Scientist: The target is a type 11 methyltransferase from Bacteroidota, possibly just one domain of it: MKTVEIFKTDVRDEKNACKIIKFLLAKYNNVYKINFDLEDEDNILRVEANRTEIKIRDIIQTVVGLGYRCERIK

The starting binder is a nanobody, numbered sequentially along its chain: QVQLQESGGGLVQAGDSLRLSCAASGRRASRNAMGWFRQAPGKEREFVAGISRRGTTTHYADFVKGRFTISRDNVKNTVYLQMNSLKPEDTAVYYCAASLGGIDVKYEDDADYWGQGTQVTVSS

The predicted pose of the binder on its target:
Amino acid sequence: MKTVEIFKTDVRDEKNACKIIKFLLAKYNNVYKINFDLEDEDNILRVEANRTEIKIRDIIQTVVGLGYRCERIK
Amino acid sequence: QVQLQESGGGLVQAGDSLRLSCAASGRRASRNAMGWFRQAPGKEREFVAGISRRGTTTHYADFVKGRFTISRDNVKNTVYLQMNSLKPEDTAVYYCAASLGGIDVKYEDDADYWGQGTQVTVSS
């Protein structure tokens, strides 16, 4: 079953978005599909998982640890 | 969850126009790229048109270029498909699709949510 979570961030450029995606994919063994929509006013981080749990708190902590704001959109 | 409700289908004659609507509701209903797909009897569901969340980027399947226009009203969280110069081969169930936080909707796998479908029948 596919699940999707989205997060508001302050990531503003494609280069940094790409670095964050690569870091998250490596940390979670490539089990997620991850993209940003930087045209969105909230700089949306999208995480998709199939038949695995999305580690929401860990993702937030990781993005914050890289120097960005990150909060789940409920 | 995001819920999608299509409307505007019906029976028309070749050459006529129809406008389909798809209203998105529920939590995060405003956060979707949107698209239209269709499925004719005995065929696989196929992409028709897509529009980005902000409405700034659109794209169309080759077979509908010039005849159909996708648009959206972000105050109403509604996406539209204006279908002109309809042909009998446009007869299908038309489905609205949404991708939560997605950049676009072009492939079935992009869609996180689907509407129930609305029948469009074009007679000669």

Colleague: Every structure and effect on binding here is a computational prediction, not a measurement.

Scientist: How is binding affected by p.Arg54Thr/p.Ile103Thr in the binder?

Colleague: Positively, by prediction, so this becomes the parent sequence. In CDR2, Arg54 hydrogen-bonds to the backbone of target Glu39. Thr54 both hydrogen-bonds to that glutamate and rests against it, and binder Ser52, Thr56 and Thr57 gain bonds to it too. Small hydroxyl side chains seem able to gather around the acid. In CDR3, Ile103 only grazes target Asn35 and Phe36, whereas Thr103 settles against target Asp37. Either substitution could supply the gain.

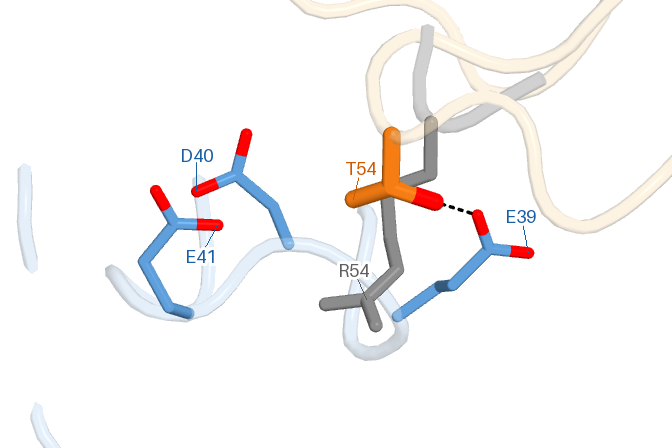
Binder p.Arg54Thr beside target Glu39, Asp40 and Glu41, with the old side chain gray, the new one orange and target residues blue. In every panel, a dashed line is a polar contact in that particular model; only those that persist from model to model count as bonds in the text.

Scientist: I'm thinking about p.Thr54Arg/p.Ser99Arg. Worth it?

Colleague: Probably not; binding is predicted to fall, and the parent stays. Arg54 still touches target Glu39 but bonds to its backbone, and binder Thr57 loses its bond to that residue. In CDR3, Ser99 hardly meets target Arg46, while Arg99 presses against it, plausibly causing repulsion.

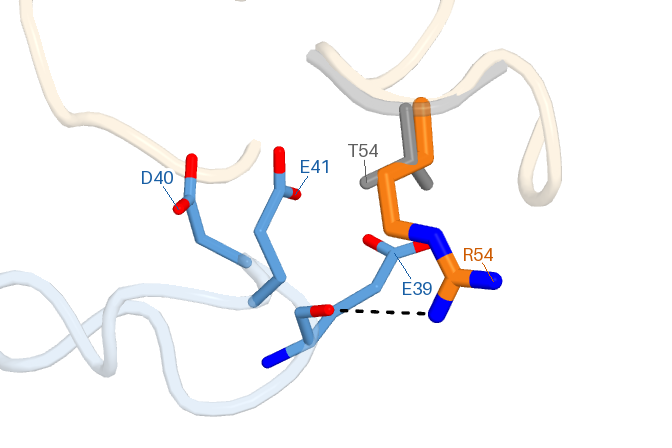
Binder p.Thr54Arg near target Glu39, Asp40 and Glu41.

Scientist: Is p.Arg31Ser/p.Arg53Lys better, worse or a tie?

Colleague: Far worse, as predicted, with no reliable placement on the target. In the parent, CDR1's Arg31 lies against target Ile6 and forms a salt bridge with Asp42, while CDR2's Arg53 bridges to target Asp40 and Glu41. Serine gives up reach and charge; lysine keeps the charge but has fewer hydrogen-bond donors. Either could matter.

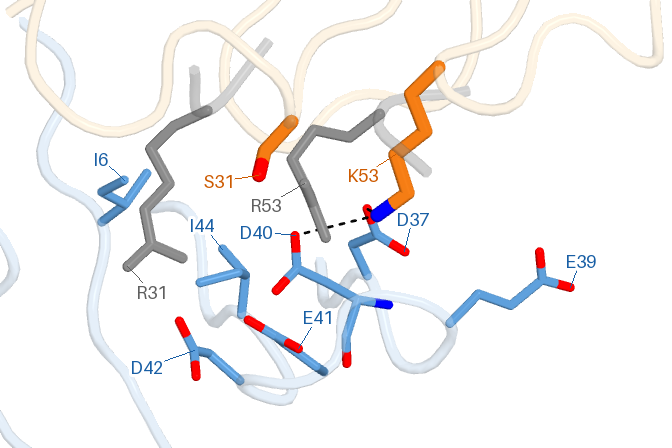
Binder p.Arg31Ser/p.Arg53Lys with target Ile6, Asp40, Glu41 and Asp42.

Scientist: Would you classify p.Arg28Trp/p.Thr54Asn as affinity-enhancing, affinity-reducing or neutral?

Colleague: Strongly affinity-reducing, by prediction, and the arrangement is uncertain. CDR1's Arg28 pairs with target Glu5, lies along Ile6, Ile73 and Lys74, and hydrogen-bonds to the Ile73 backbone. Tryptophan cannot supply that salt bridge, and Asn54 may not reproduce threonine's fit at target Glu39.

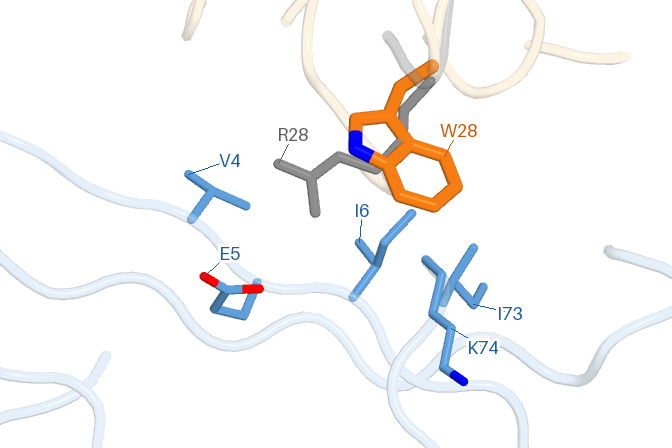
Binder p.Arg28Trp among target Glu5, Ile6, Ile73 and Lys74.

Scientist: What does p.Thr56Arg/p.Asp110Asn do to binding?

Colleague: It is predicted to improve it, and both substitutions join the parent sequence. Thr56 hydrogen-bonds to target Glu39; Arg56 bonds to its backbone and also lies against it, perhaps a useful extra contact on this acidic loop. CDR3 position 110 has no stable target contact as either residue, so the contacts cannot explain any contribution it makes.

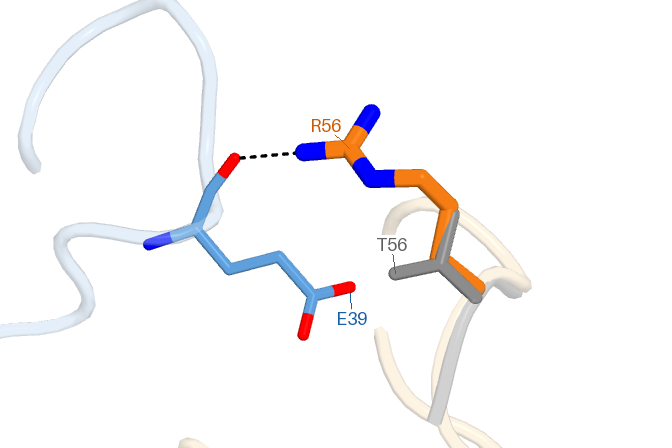
Binder p.Thr56Arg beside target Glu39.

Scientist: Is p.Thr57Ile/p.Gly102Thr worth making?

Colleague: Probably not, as weaker binding is expected. Ile57 touches target Glu39 but lacks threonine's hydroxyl to bond with it. Binder Ser52 loses its bond there too, and Arg56 trades close packing for a salt bridge. In CDR3, Gly102 skims target Asn35, Asp37 and Arg46, whereas Thr102 leans on Arg46, and binder Thr103 switches from packing to hydrogen bonding with Asp37. The new interactions apparently don't repay the losses.

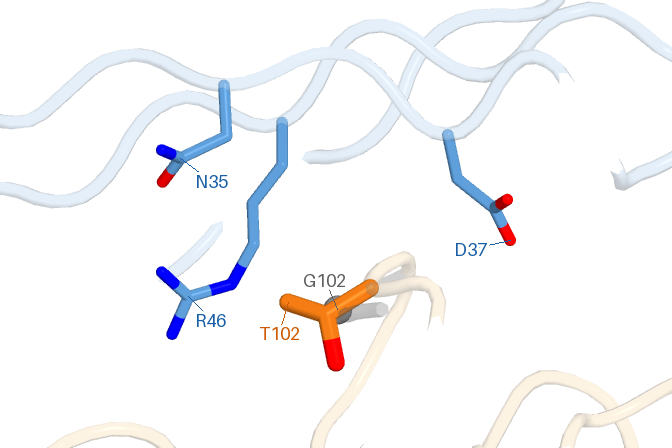
Binder p.Gly102Thr near target Asn35, Asp37 and Arg46.

Scientist: Better, worse or a tie for p.Leu100Pro/p.Asp112Glu?

Colleague: Much worse in the prediction, with no dependable bound structure. Both sit in CDR3. Leu100 covers target Val4 and Ile6 and makes a backbone hydrogen bond to Arg46; proline could distort that stretch. Asp112 forms salt bridges with target Lys2 and Arg46, close to the like-charged Glu48. Glutamate keeps the charge, but its extra length may misplace it.

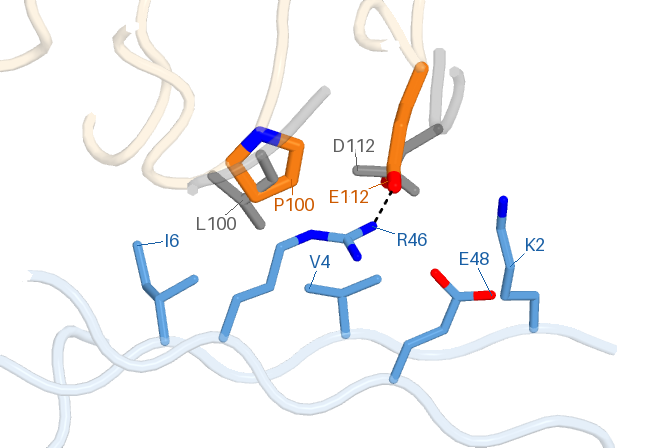
Binder p.Leu100Pro/p.Asp112Glu with target Lys2, Val4, Ile6, Arg46 and Glu48.

Scientist: How would you classify p.Thr57Gln/p.Asp112Leu?

Colleague: As sharply reducing predicted affinity, with no trustworthy docking. Leucine cannot replace the salt bridges from Asp112 to target Lys2 and Arg46. Glutamine can hydrogen-bond, but may be too long to take over from Thr57 at target Glu39.

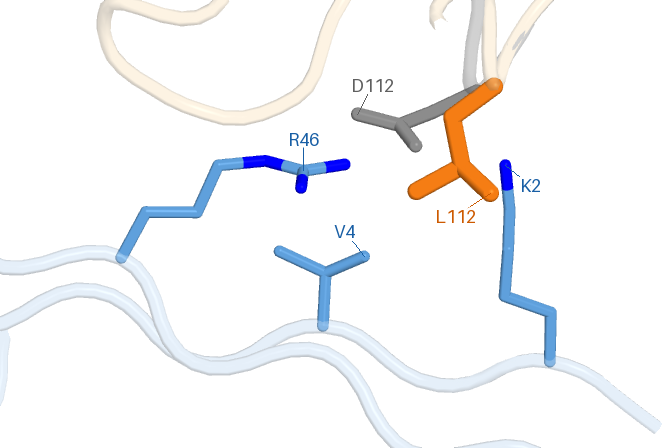
Binder p.Asp112Leu, laid onto the parent's pose, near target Lys2, Val4 and Arg46.

Scientist: How does binding respond to p.Arg53Glu/p.Thr103Ser?

Colleague: Very negatively, in the model. Arg53's salt bridges to target Asp40 and Glu41 give way to a glutamate near target Asp37 and Asp40, where repulsion is likely. Ser103, lacking threonine's methyl group, no longer nestles against Asp37 and only brushes it and target Phe36. Binder Arg31 gains a salt bridge to Asp40, apparently too little to compensate.

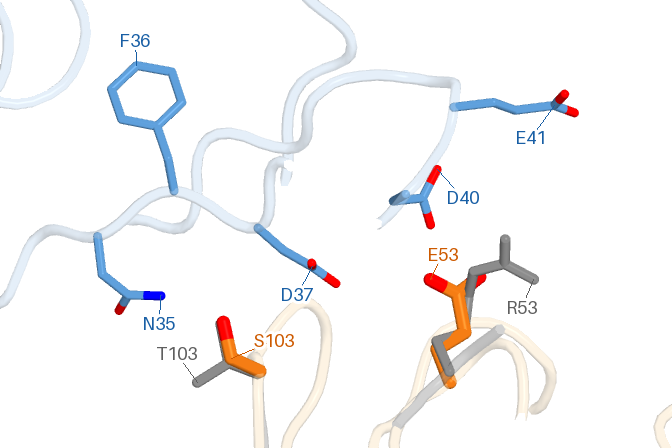
Binder p.Arg53Glu/p.Thr103Ser near target Phe36, Asp37, Asp40 and Glu41.

Scientist: Is p.Thr54Arg/p.Ser99Arg worth it now that the parent carries Arg56 and Asn110?

Colleague: Probably not; this time a large drop is predicted. Arg54 leaves target Glu39 for a salt bridge with Glu41, and binder Ser52 and Arg56 lose their hold on Glu39. Arg99 again crowds the like-charged target Arg46, which serine scarcely reaches.

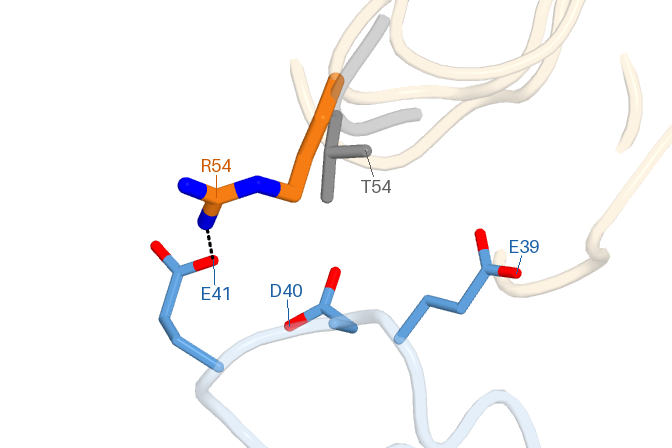
Binder p.Thr54Arg in the Arg56-bearing parent, with target Glu39, Asp40 and Glu41.

Scientist: Tag p.Thr54Lys/p.Asn110Asp as better, worse or a tie.

Colleague: Far worse, by prediction. Lys54 also swaps target Glu39 for a salt bridge to Glu41, and binder Ser52 and Arg56 again let go of Glu39. Asp110 just grazes target Arg46, where asparagine has no lasting contact, and binder Asp112 gains contact with target Val4. Seeing the same losses without Arg99 suggests that a long, basic residue at 54 unsettles CDR2.

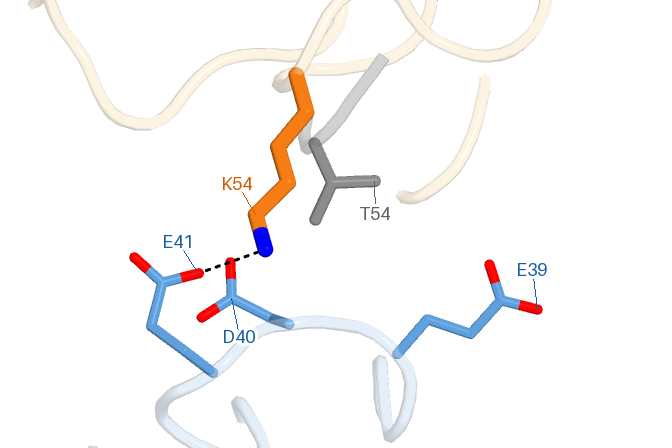
Binder p.Thr54Lys near target Glu39, Asp40 and Glu41.

Scientist: Does p.Arg27Val/p.Gly55Leu enhance affinity, reduce it or leave it alone?

Colleague: It is expected to reduce it greatly, and no convincing complex emerges. CDR1's Arg27 rests against target Lys74, which valine may be too short to reach. Gly55 makes only glancing contact with target Glu39, but leucine could restrict the CDR2 backbone or crowd its neighbors.

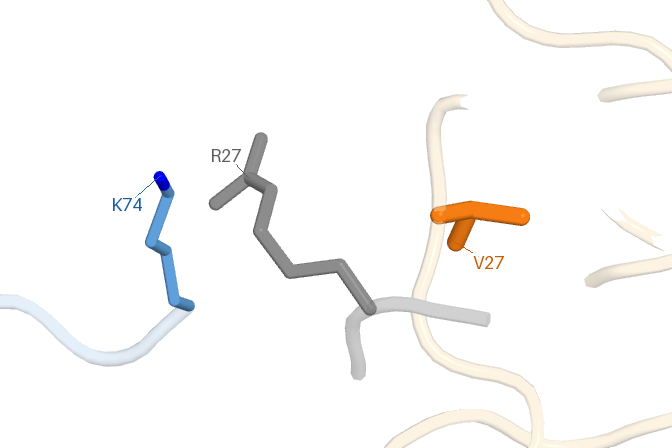
Binder p.Arg27Val beside target Lys74.

Scientist: How is binding affected by p.Ser99Leu/p.Leu100His?

Colleague: Very negatively, the prediction says, and the binder shifts. Leu99, like serine, hardly meets target Arg46. His100 keeps the backbone bond to Arg46 and the contact with target Val4 but loses Ile6, suggesting that a polar ring suits this hydrophobic patch poorly.

CDR1's contacts change too. Arg27 leaves target Lys74, while Arg28 loses its contact with target Ile6 and its bond to Ile73, and approaches the like-charged Arg72. Binder Arg31 picks up target Glu5 and the Val4 backbone.

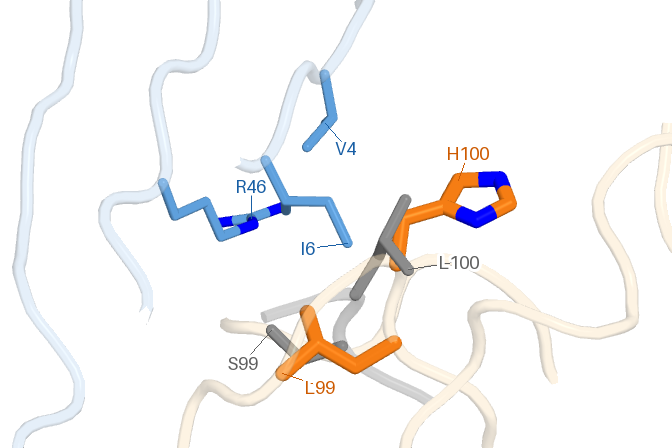
Binder p.Ser99Leu/p.Leu100His with target Val4, Ile6 and Arg46.

Scientist: Would p.Arg31Ser/p.Asp112Asn be worthwhile?

Colleague: Probably not; predicted binding falls steeply and the placement is unreliable. Serine cannot match Arg31's salt bridge to target Asp42 and is unlikely to reach Ile6 and Ile73. Asparagine keeps roughly the shape of Asp112 without the charge that pairs with target Lys2 and Arg46. The two costs cannot be separated.

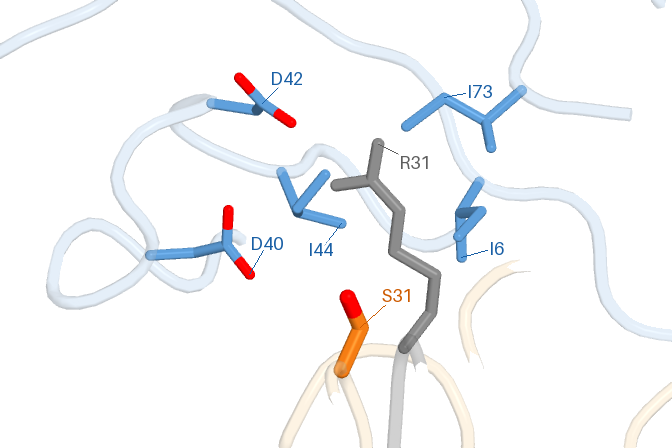
Binder p.Arg31Ser near target Ile6, Asp42 and Ile73.

Scientist: Which tag fits p.Gly55Arg/p.Leu100Gln: better, worse or tie?

Colleague: Worse by a wide predicted margin, without a clear binding mode. Glutamine offers a polar amide where Leu100 covers the hydrophobic target Val4 and Ile6. Arg55 might look suited to target Glu39, which glycine only skims, but the loop may need glycine's flexibility.

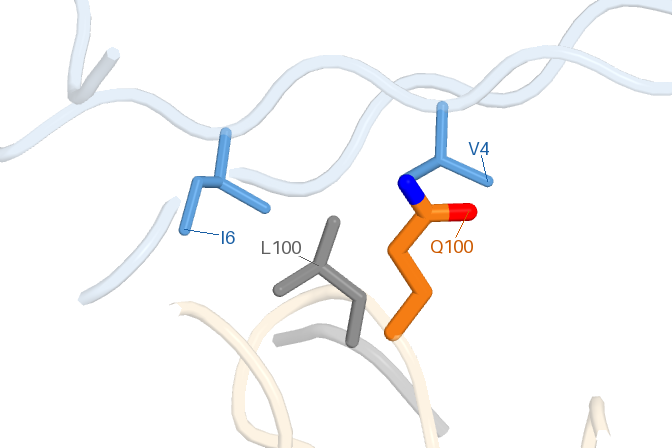
Binder p.Leu100Gln beside target Val4 and Ile6.

Scientist: And the affinity class for p.Arg27Trp/p.Gly101Arg?

Colleague: Strongly reducing, as modelled, with the fit left unresolved. CDR3's Gly101 lies lightly against target Ile6, Asn35, Asp37, Ile44 and Arg46, so there may be little room for arginine, which also brings a positive charge toward Arg46. Tryptophan may not reproduce Arg27's contact with target Lys74.

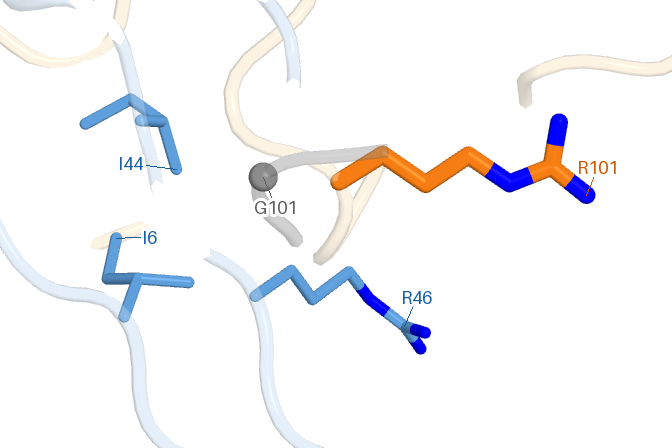
Binder p.Gly101Arg among target Ile6, Ile44 and Arg46.

Scientist: What happens to binding with p.Leu100Ser/p.Thr103Ser?

Colleague: It is predicted to weaken greatly, and the complex is poorly defined. Both substitutions remove carbon from contacting side chains, Leu100 at target Val4 and Ile6 and Thr103 at target Asp37. The serines probably leave gaps.

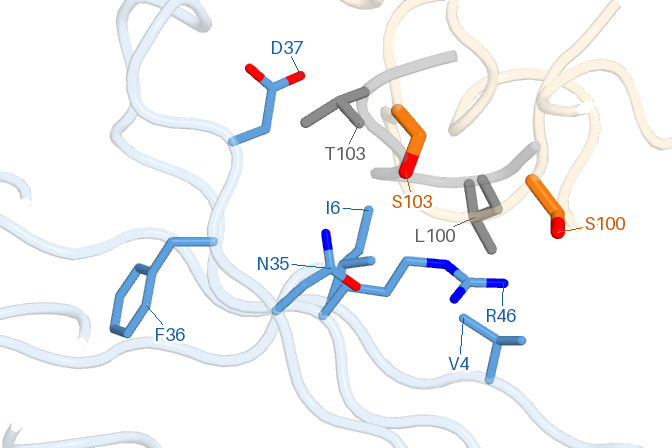
Binder p.Leu100Ser/p.Thr103Ser with target Val4, Ile6 and Asp37.

Scientist: I'm considering p.Gly101Tyr/p.Asp112Met. Worth it?

Colleague: Probably not; a large loss is expected, with no credible bound position. Tyrosine puts a ring where Gly101 just brushes target Ile6, Ile44 and Arg46, so bulk may be a problem even without charge. Methionine also forfeits Asp112's salt bridges to target Lys2 and Arg46.

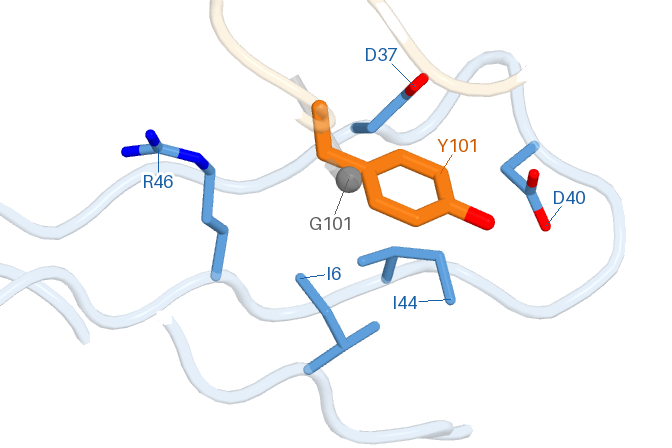
Binder p.Gly101Tyr among target Ile6, Asp37, Ile44 and Arg46.

Scientist: Which design comes out best overall?

Colleague: The parent from the fifth step, carrying p.Arg54Thr/p.Thr56Arg/p.Ile103Thr/p.Asp110Asn. It is predicted to bind far better than the start, with a confidently modelled interface.

Its sequence is: QVQLQESGGGLVQAGDSLRLSCAASGRRASRNAMGWFRQAPGKEREFVAGISRTGRTTHYADFVKGRFTISRDNVKNTVYLQMNSLKPEDTAVYYCAASLGGTDVKYEDNADYWGQGTQVTVSS

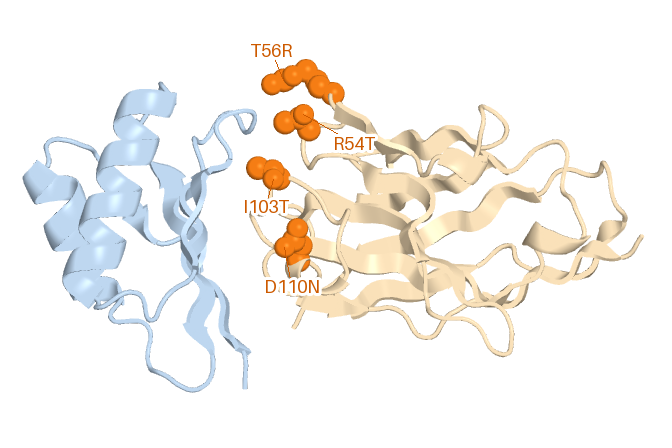
The whole final complex, with the target pale blue, the binder pale orange and side chains that differ from the start as orange spheres.

Scientist: So what does this target want from a binder?

Colleague: Every step pairs substitutions, so individual preferences are inferences. At the target's acidic loop, the predictions favor small hydroxyl residues at binder 52, 54 and 57 around Glu39, with Arg56 alongside. They also favor binder Arg53 facing target Asp40 and Glu41, Arg31 facing Asp42, Arg28 between Glu5 and Ile73, and Arg27 against Lys74.

On the target's strands, they favor hydrophobic binder Leu100 over Val4 and Ile6, Thr103 against Asp37, and a short acid, Asp112, pairing with Lys2 and Arg46. The backbone of binder Ala111 also bonds to Lys2.

They disfavor replacing the binder's glycines at 55, 101 and 102, putting polar residues or proline at 100, removing the charge at 112, and placing like charges opposite target Arg46 or Asp40. Long, basic side chains at binder 54 also fare poorly, and a new salt bridge is not predicted to pay when it costs the hydrogen bonds around target Glu39.